Designing a minibinder against a bacterial GIY-YIG nuclease family protein

Target sequence: MKTISLKFKGYWLEINKDSIPKQSGIYCVYTCKYNAEKNTVSIHKLLYIGESKNVNVRIQSHNRLPDWTSKLGYGEELCYSFAPIASENRERGEAALIFNHQPPMNEEHKNHFVYNDTKIILSGKIKFLHKSFVVSDE

Starting binder, 79 residues: MEEDDNSGEDDYRVIETNPDSVLFFLAYLAGVIGRLSKEQLKRYIKRLESLLKKYSNNPYVASEIEKMLIILRKLLEKK

Here is the predicted structure of the unmutated complex.
Amino acid sequence: MKTISLKFKGYWLEINKDSIPKQSGIYCVYTCKYNAEKNTVSIHKLLYIGESKNVNVRIQSHNRLPDWTSKLGYGEELCYSFAPIASENRERGEAALIFNHQPPMNEEHKNHFVYNDTKIILSGKIKFLHKSFVVSDE
Amino acid sequence: MEEDDNSGEDDYRVIETNPDSVLFFLAYLAGVIGRLSKEQLKRYIKRLESLLKKYSNNPYVASEIEKMLIILRKLLEKK
């Protein structure tokens, strides 16, 4: 069994997504409502989990952005979290998170987990994510 | 110790803006302005109005925000 630990940072809004780290990582896309007076968000749904060798670049030019935007309710906007991960674990970590959480906008990794037993341990900005879980396709 | 977001709190802190991230976003916004929906226009206008207050002591940033606000307000009126 392999253990992967992820510490999520966040939350970034569209207006400051340029400051999302330019590194290998896993990212989460949420719907939220922004409170400008407090500079806070109410997080409503987890939409999508993704990975990239450079998460900043991926989110800046993501072709799924119109699809995510179509899921926004009145007064909502998108926000993001990010966790760094070494490239060797990135696809496995993403697959485990998608399989366990079943985000509505993900298509891959939802019906079958192709890796050996994987334990995920999460910390930080993890709204709607389980703090610890094991995934296996048995 | 960092707060656990799964605690059930209603509001979560966001990453703060800085002058450079605001200017970068204004440039991004100019590039996609023709594709903004009515809802996106309303949201960005409200956000930029708040940022204008925050950056009122930075004349260059404030001026760039004001220029964008004029454009967005005109576009919203057309929809």

The site on the target includes the stretch from K9 to S19, strand residues Y34 and N39 to I43, a helical and loop region between Q60 and E77, and the loop around K127. All structures and binding outcomes here come from computation, and none is measured. Each round mutates the best design so far, called the template. The first template is the starting binder, which cannot be placed on the target with confidence.

1. Should we worry that E2D+I15V+E16D+E39T might harm binding? Yes, binding is predicted to worsen. Three mutations shorten side chains in the binder's opening loop, and E39T removes a charge from its second helix. Neither design has a reliable placement, so contacts cannot explain the decline. The template stays.

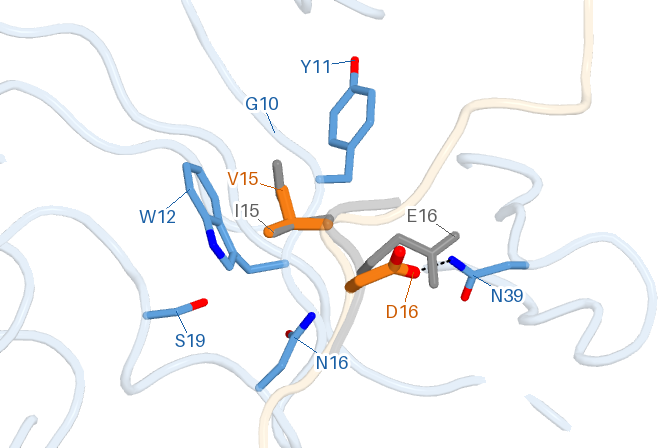
Binder mutations I15V+E16D near target G10, Y11, W12 and N16, with old side chains gray, new ones orange and target residues blue. The close-ups each come from a single predicted structure, whose polar contacts are dashed; the text goes by what most predictions agree on, which may be fewer bonds.

2. What is the binding verdict on E3D+T17I+R47M+K54R? Favorable: stronger binding is predicted, and the binder now finds a position on the target. Its loop residue I17 rests against target I15 and N16, while D3 only grazes target G124 and K125. In the second helix, M47 meets target I15 and E77, and R54 hydrogen-bonds to target Y34 and N39. Greasier side chains around the target's exposed isoleucine plausibly help, though no mutation is tested alone. This becomes the template.

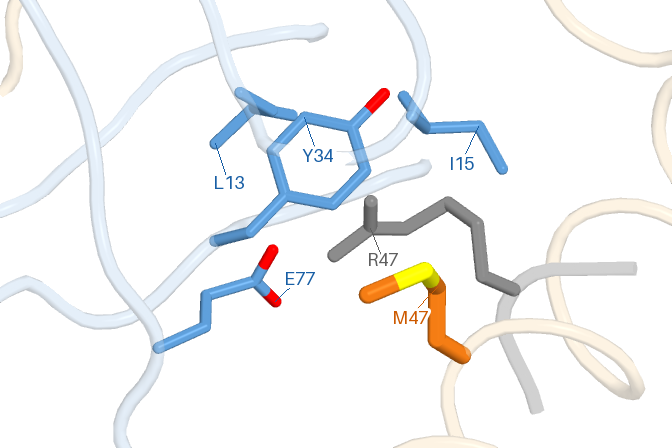
Binder mutation R47M with target L13, I15, Y34 and E77.

3. Is F25L+Q40D expected to enhance or reduce affinity? It is expected to reduce it, and the placement becomes uncertain. In the template, F25 of the binder's first helix lies against target E14 and I15, while Q40 of the second just brushes target T69. Losing the broad aromatic ring is a reasonable suspect, but the new negative charge could also contribute. Both mutations are dropped.

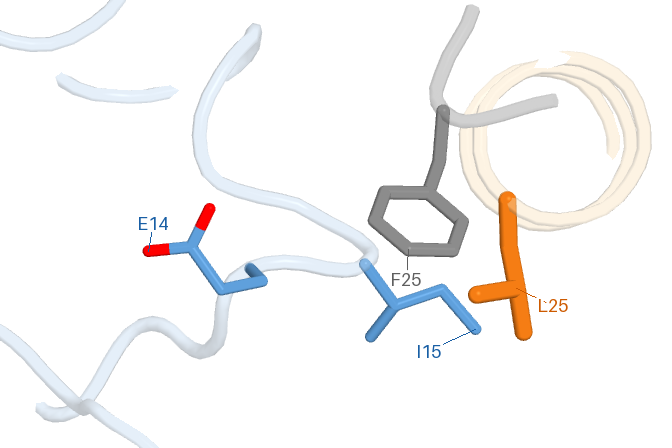
Binder mutation F25L with target E14 and I15.

4. Is it true, as a colleague thinks, that E9D+R13K binds more poorly than the template? No, predicted binding is comparable. Both loop mutations preserve charge. Binder position 9 still only skims target K127, and position 13 keeps its backbone hydrogen bond with target Y11. That bond needs no particular side chain, which may explain the tolerance. The template is unchanged.

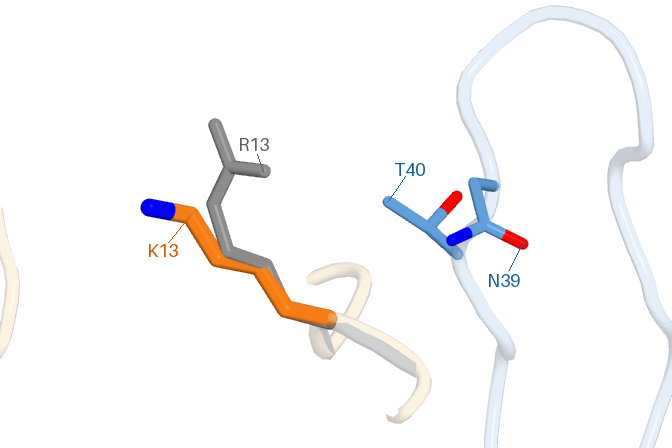
Binder mutation R13K with target N39 and T40.

5. Is D5G+V14T bad news for binding? Yes, the prediction is far worse, with no dependable pose. The binder's D5 hydrogen-bonds to target Y11 and the backbone of I126, and glycine removes its side chain. Binder V14 nestles among target L13, Y34, N39, T40 and V41, its backbone bonded to N39. Threonine has a similar shape but brings a hydroxyl into that partly hydrophobic spot. Either change could be costly, and neither is kept.

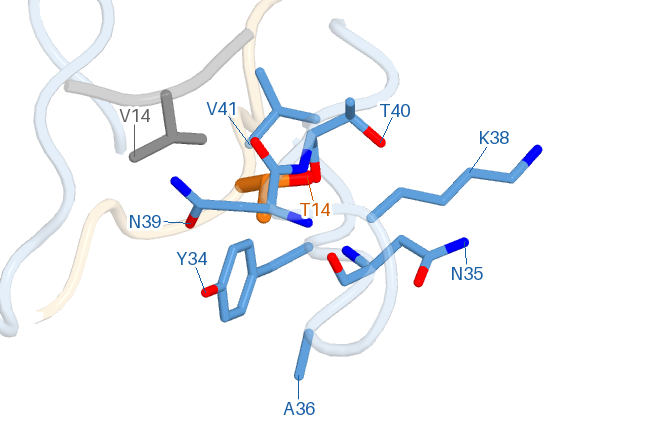
Binder mutation V14T, laid onto the earlier design's pose, with target Y34, N39, T40 and V41.

6. In deciding what to keep, should we expect S21H+F24R to bind worse than the template? No, it is predicted to bind better. In the first helix, H21 stays against target N16 but gives up the serine's hydrogen bond to target D18. R24 forms a salt bridge with D18, which phenylalanine merely touched, and this charge pairing is a likely source of the gain. Elsewhere, binder D10 gains a salt bridge with target K127 and binder Y44 a hydrogen bond to target E14, while binder D5 and R54 lose some contact. This is the new template.

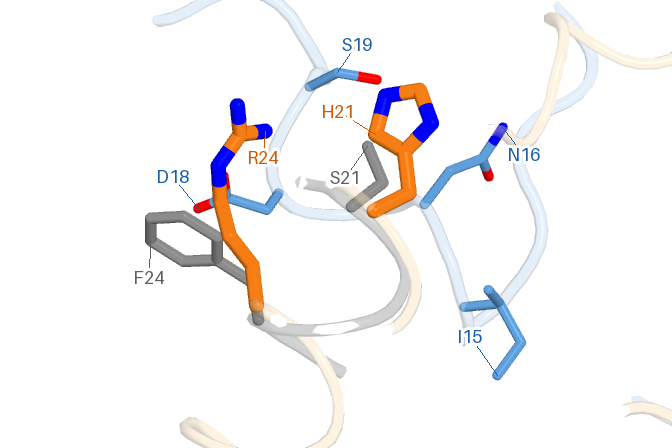
Binder mutations S21H+F24R with target I15, N16, D18 and S19.

7. Is there reason to fear that Y12V+R24Y+F25M might wreck binding? Yes, binding is predicted to worsen greatly, and the binder takes a different pose. Its Y12 lies against target Y11, I43 and K127, hydrogen-bonding to K127 and the V41 backbone. V12 instead moves to the patch around target Y34 and N39, where binder V14 sits in the template, suggesting that the loop slips out of register. Binder Y24 cannot keep the salt bridge to target D18, and M25 finds no lasting partner. The template stands.

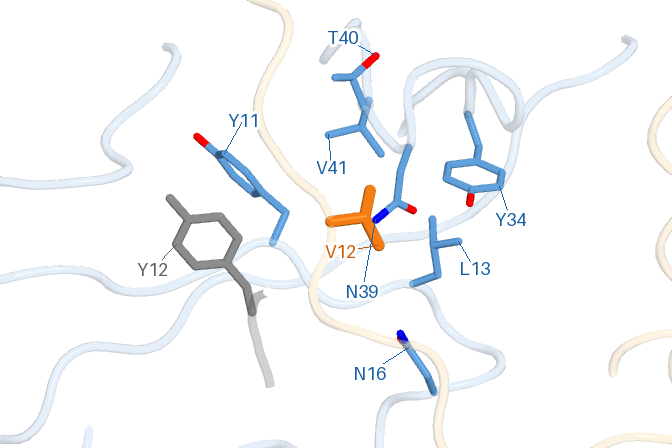
Binder mutation Y12V, with the old binder laid onto the new pose, near target Y11, Y34, N39 and V41.

8. What is the verdict on R13S+V14F+V22A+F25R? Unfavorable: much weaker binding is predicted, and the pose is unresolved. Phenylalanine may be too bulky for the space binder V14 fills beside target Y34 and V41, and F25R puts a charge where a ring covers target I15. Binder R13 contributes through its backbone and V22 hardly reaches the target, so those seem lesser suspects. All four are discarded.

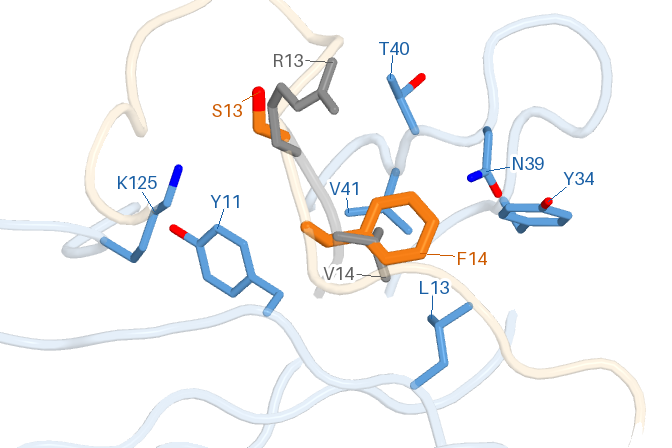
Binder mutations V14F+R13S with target Y11, L13, Y34, N39 and V41.

9. Should D11V+F25Y raise or lower affinity? It is expected to lower it. Binder V11 still touches target T40 but loses the aspartate's salt bridge with target K38. Binder Y25 covers target E14 and I15 as phenylalanine does, yet nearby Y28 loses its hold on target K17, and binder R43 its hydrogen bond to the target G73 backbone. The lost charge or a disturbance from the added hydroxyl could be responsible. We keep the template.

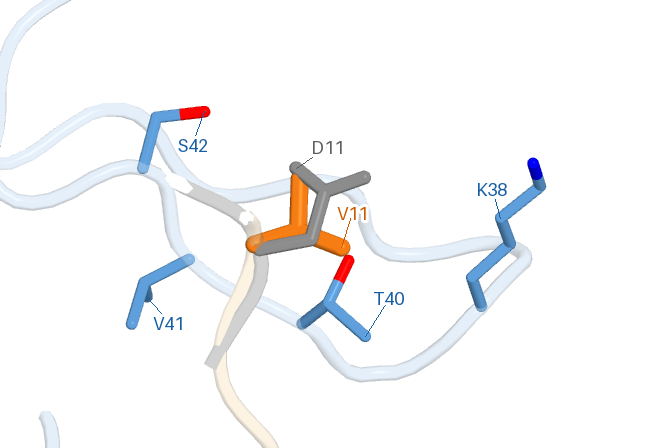
Binder mutation D11V with target K38, T40, V41 and S42.

10. Is a colleague correct that R13H+V14A+F25L+R43V binds less well than the template? Yes, predicted binding is far poorer, and the pose shifts. Binder H13 loses the backbone bond with target Y11. A14 remains bonded to target N39 but no longer reaches L13, Y34 or V41, and L25 comes away from the target. Binder V43 touches target L65, P66 and T69 but cannot replace arginine's hydrogen bonds to the L72 and G73 backbone. New contacts elsewhere apparently fail to compensate, and nothing carries forward.

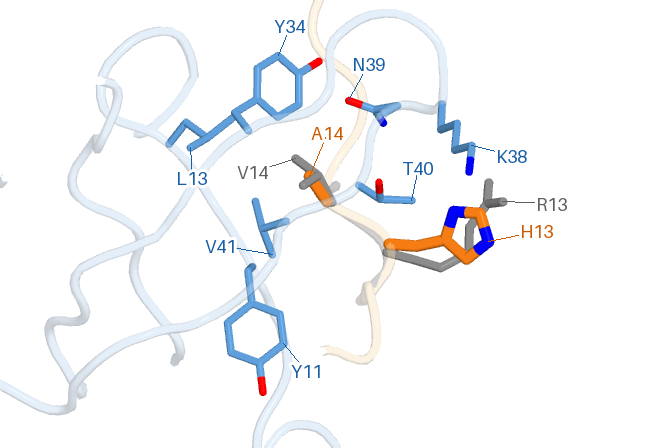
Binder mutations V14A+R13H with target Y11, L13, Y34, N39 and V41.

11. Does Y12W+R24Y+L51I spell trouble for binding? Yes, a large loss is predicted, with a shifted pose. Binder W12 keeps tyrosine's neighbors but lacks its hydrogen bond to target K127. Y24 touches target D18 without a salt bridge, while I51 stays on target I15 and adds Y34. Binder D10 and D11 also lose their salt bridges, and Y28 its bond to target K17. Large aromatic rings seem a poor substitute for these polar links. The template remains.

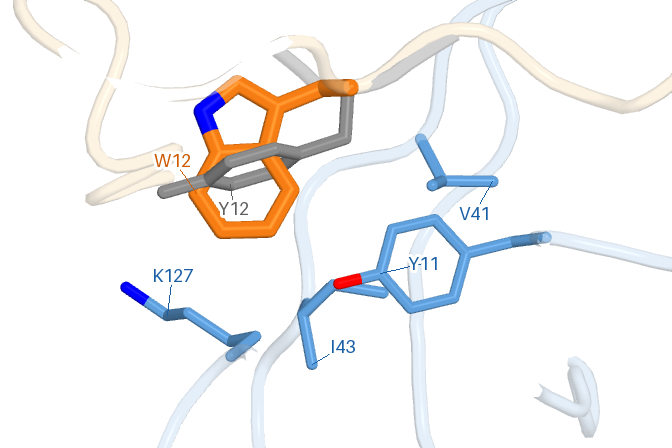
Binder mutation Y12W with target Y11, V41, I43 and K127.

12. As we choose which designs to keep, should D10G+I15R+S37T bind worse than the template? No, it should bind better, according to the prediction. Binder G10 gives up the salt bridge with target K127, so that pairing appears dispensable. R15 does what isoleucine did, lying against target G10 and W12 with backbone bonds to Y11 and N16. Binder T37 reaches target P66, whereas serine had no regular partner, and H21 gains a hydrogen bond to target S19. These additions may help, but the credit cannot be divided. This becomes the template.

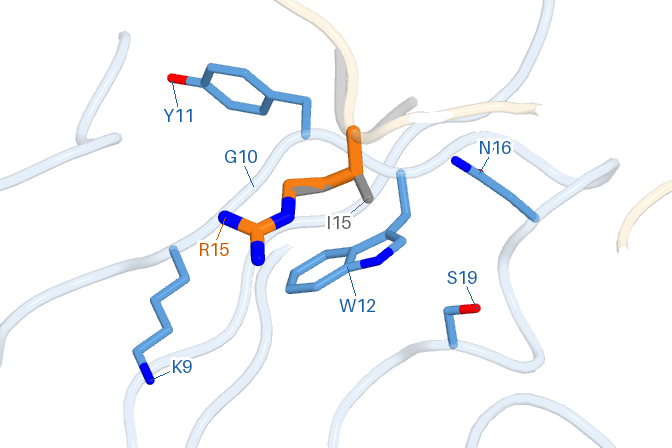
Binder mutation I15R with target G10, Y11, W12 and N16.

13. Should we be concerned that E16G+F25I+L51F+R54K might damage binding? Yes, binding is predicted to fall sharply, and the placement is no longer trustworthy. Binder F25 and L51 both meet target I15, so reshaping them together may spoil the fit. Glycine could loosen the loop where binder E16 bonds through its backbone to target N16, and lysine may miss R54's hydrogen bond to target Y34. The template is retained.

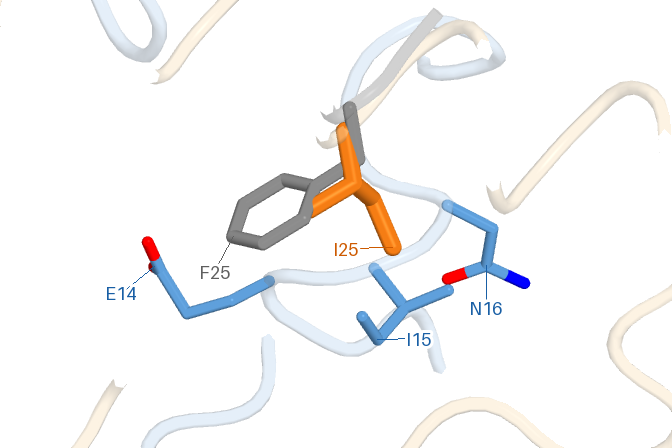
Binder mutation F25I, laid onto the earlier design's pose, with target E14, I15 and N16.

14. What is the binding verdict on D11G+R15E? Indifferent: no real change is predicted. Binder D11, which in this template touches target T40 and hydrogen-bonds to S42, becomes a glycine with only glancing contact. Despite reversing the charge, binder E15 still lies against target G10 and W12 and keeps the backbone bonds to Y11 and N16. This suggests that the backbone matters more than the charge at position 15. The template stays.

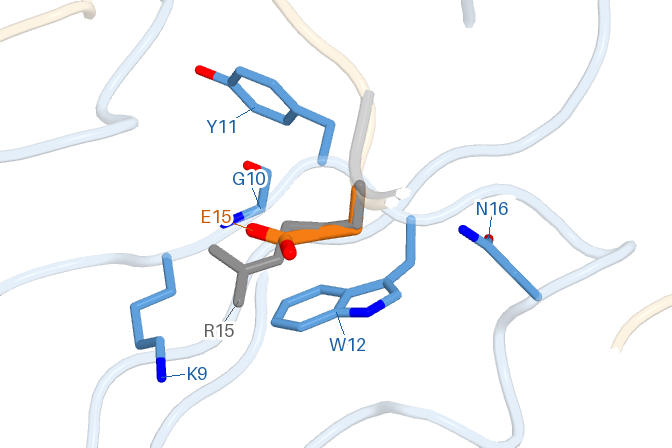
Binder mutation R15E with target K9, G10, Y11, W12 and N16.

15. Is R15E+F25Y+S50A expected to enhance or reduce affinity? It is expected to reduce it greatly, and the pose shifts. Binder E15 keeps its backbone bonds, and A50 newly touches target A36. Binder Y25 holds on to target I15 but loses E14, and Y28 parts from target K17, as in round 9. Since R15E is tolerated in round 14, suspicion falls on F25Y, though S50A is not cleared. None is adopted.

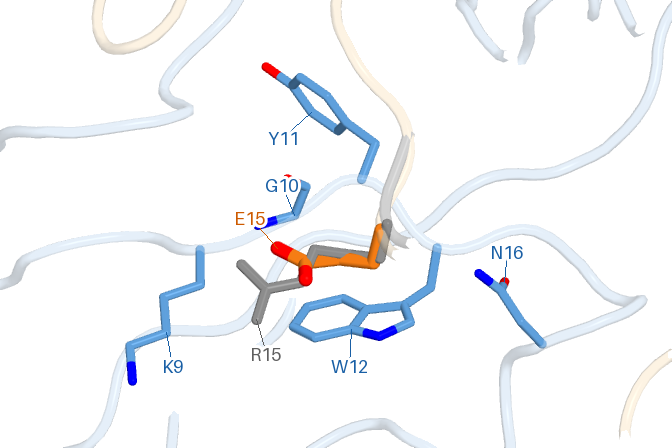
Binder mutation R15E with target G10, Y11, W12 and N16.

16. Is it true, as a colleague suspects, that Y12P+M47V binds more poorly than the template? Yes, predicted binding is much weaker, with no credible placement. Proline lacks both a backbone NH and an aromatic ring, so it could disrupt binder Y12's pairing with target V41 and its contact with Y11, I43 and K127. Valine may also be too short to reach target E14 and I15 as binder M47 does. Both are rejected.

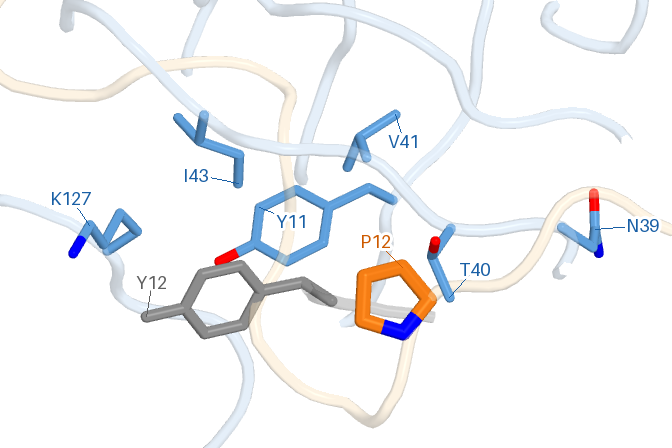
Binder mutation Y12P, laid onto the earlier design's pose, with target Y11, V41, I43 and K127.

The best design is the template from round 12, carrying E3D+D10G+I15R+T17I+S21H+F24R+S37T+R47M+K54R. It has a confidently modelled interface and is predicted to bind far better than the start.

Final sequence: MEDDDNSGEGDYRVREINPDHVLRFLAYLAGVIGRLTKEQLKRYIKMLESLLKRYSNNPYVASEIEKMLIILRKLLEKK

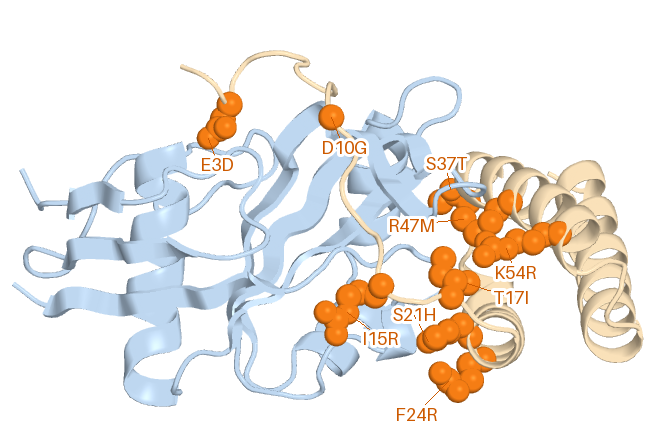
The final complex, target pale blue and binder pale orange, with side chains that differ from the start as orange spheres.

The predictions favor a binder whose loop, from position 12 to 16, hydrogen-bonds through its backbone to target Y11, N16, N39 and V41. They favor tyrosine at binder position 12, whose ring and hydroxyl suit target Y11, I43 and K127, and a compact, hydrophobic valine at 14 beside target L13, Y34 and V41. Binder positions 11 and 15 look more forgiving, and 13 accepts lysine.

On the binder's helices, the favored arrangement surrounds target I15 with hydrophobic F25, M47 and L51. Polar links border that patch: binder R24 to target D18, H21 to S19, Y28 to K17, Y44 to E14, R54 to Y34, and R43 to the backbone around L72.

The changes to avoid are replacing binder Y12, V14 or F25, even with close relatives, and trading R24 for tyrosine. Every variant that does so is predicted to bind worse, although each also carries other mutations, so the case against any single one remains an inference.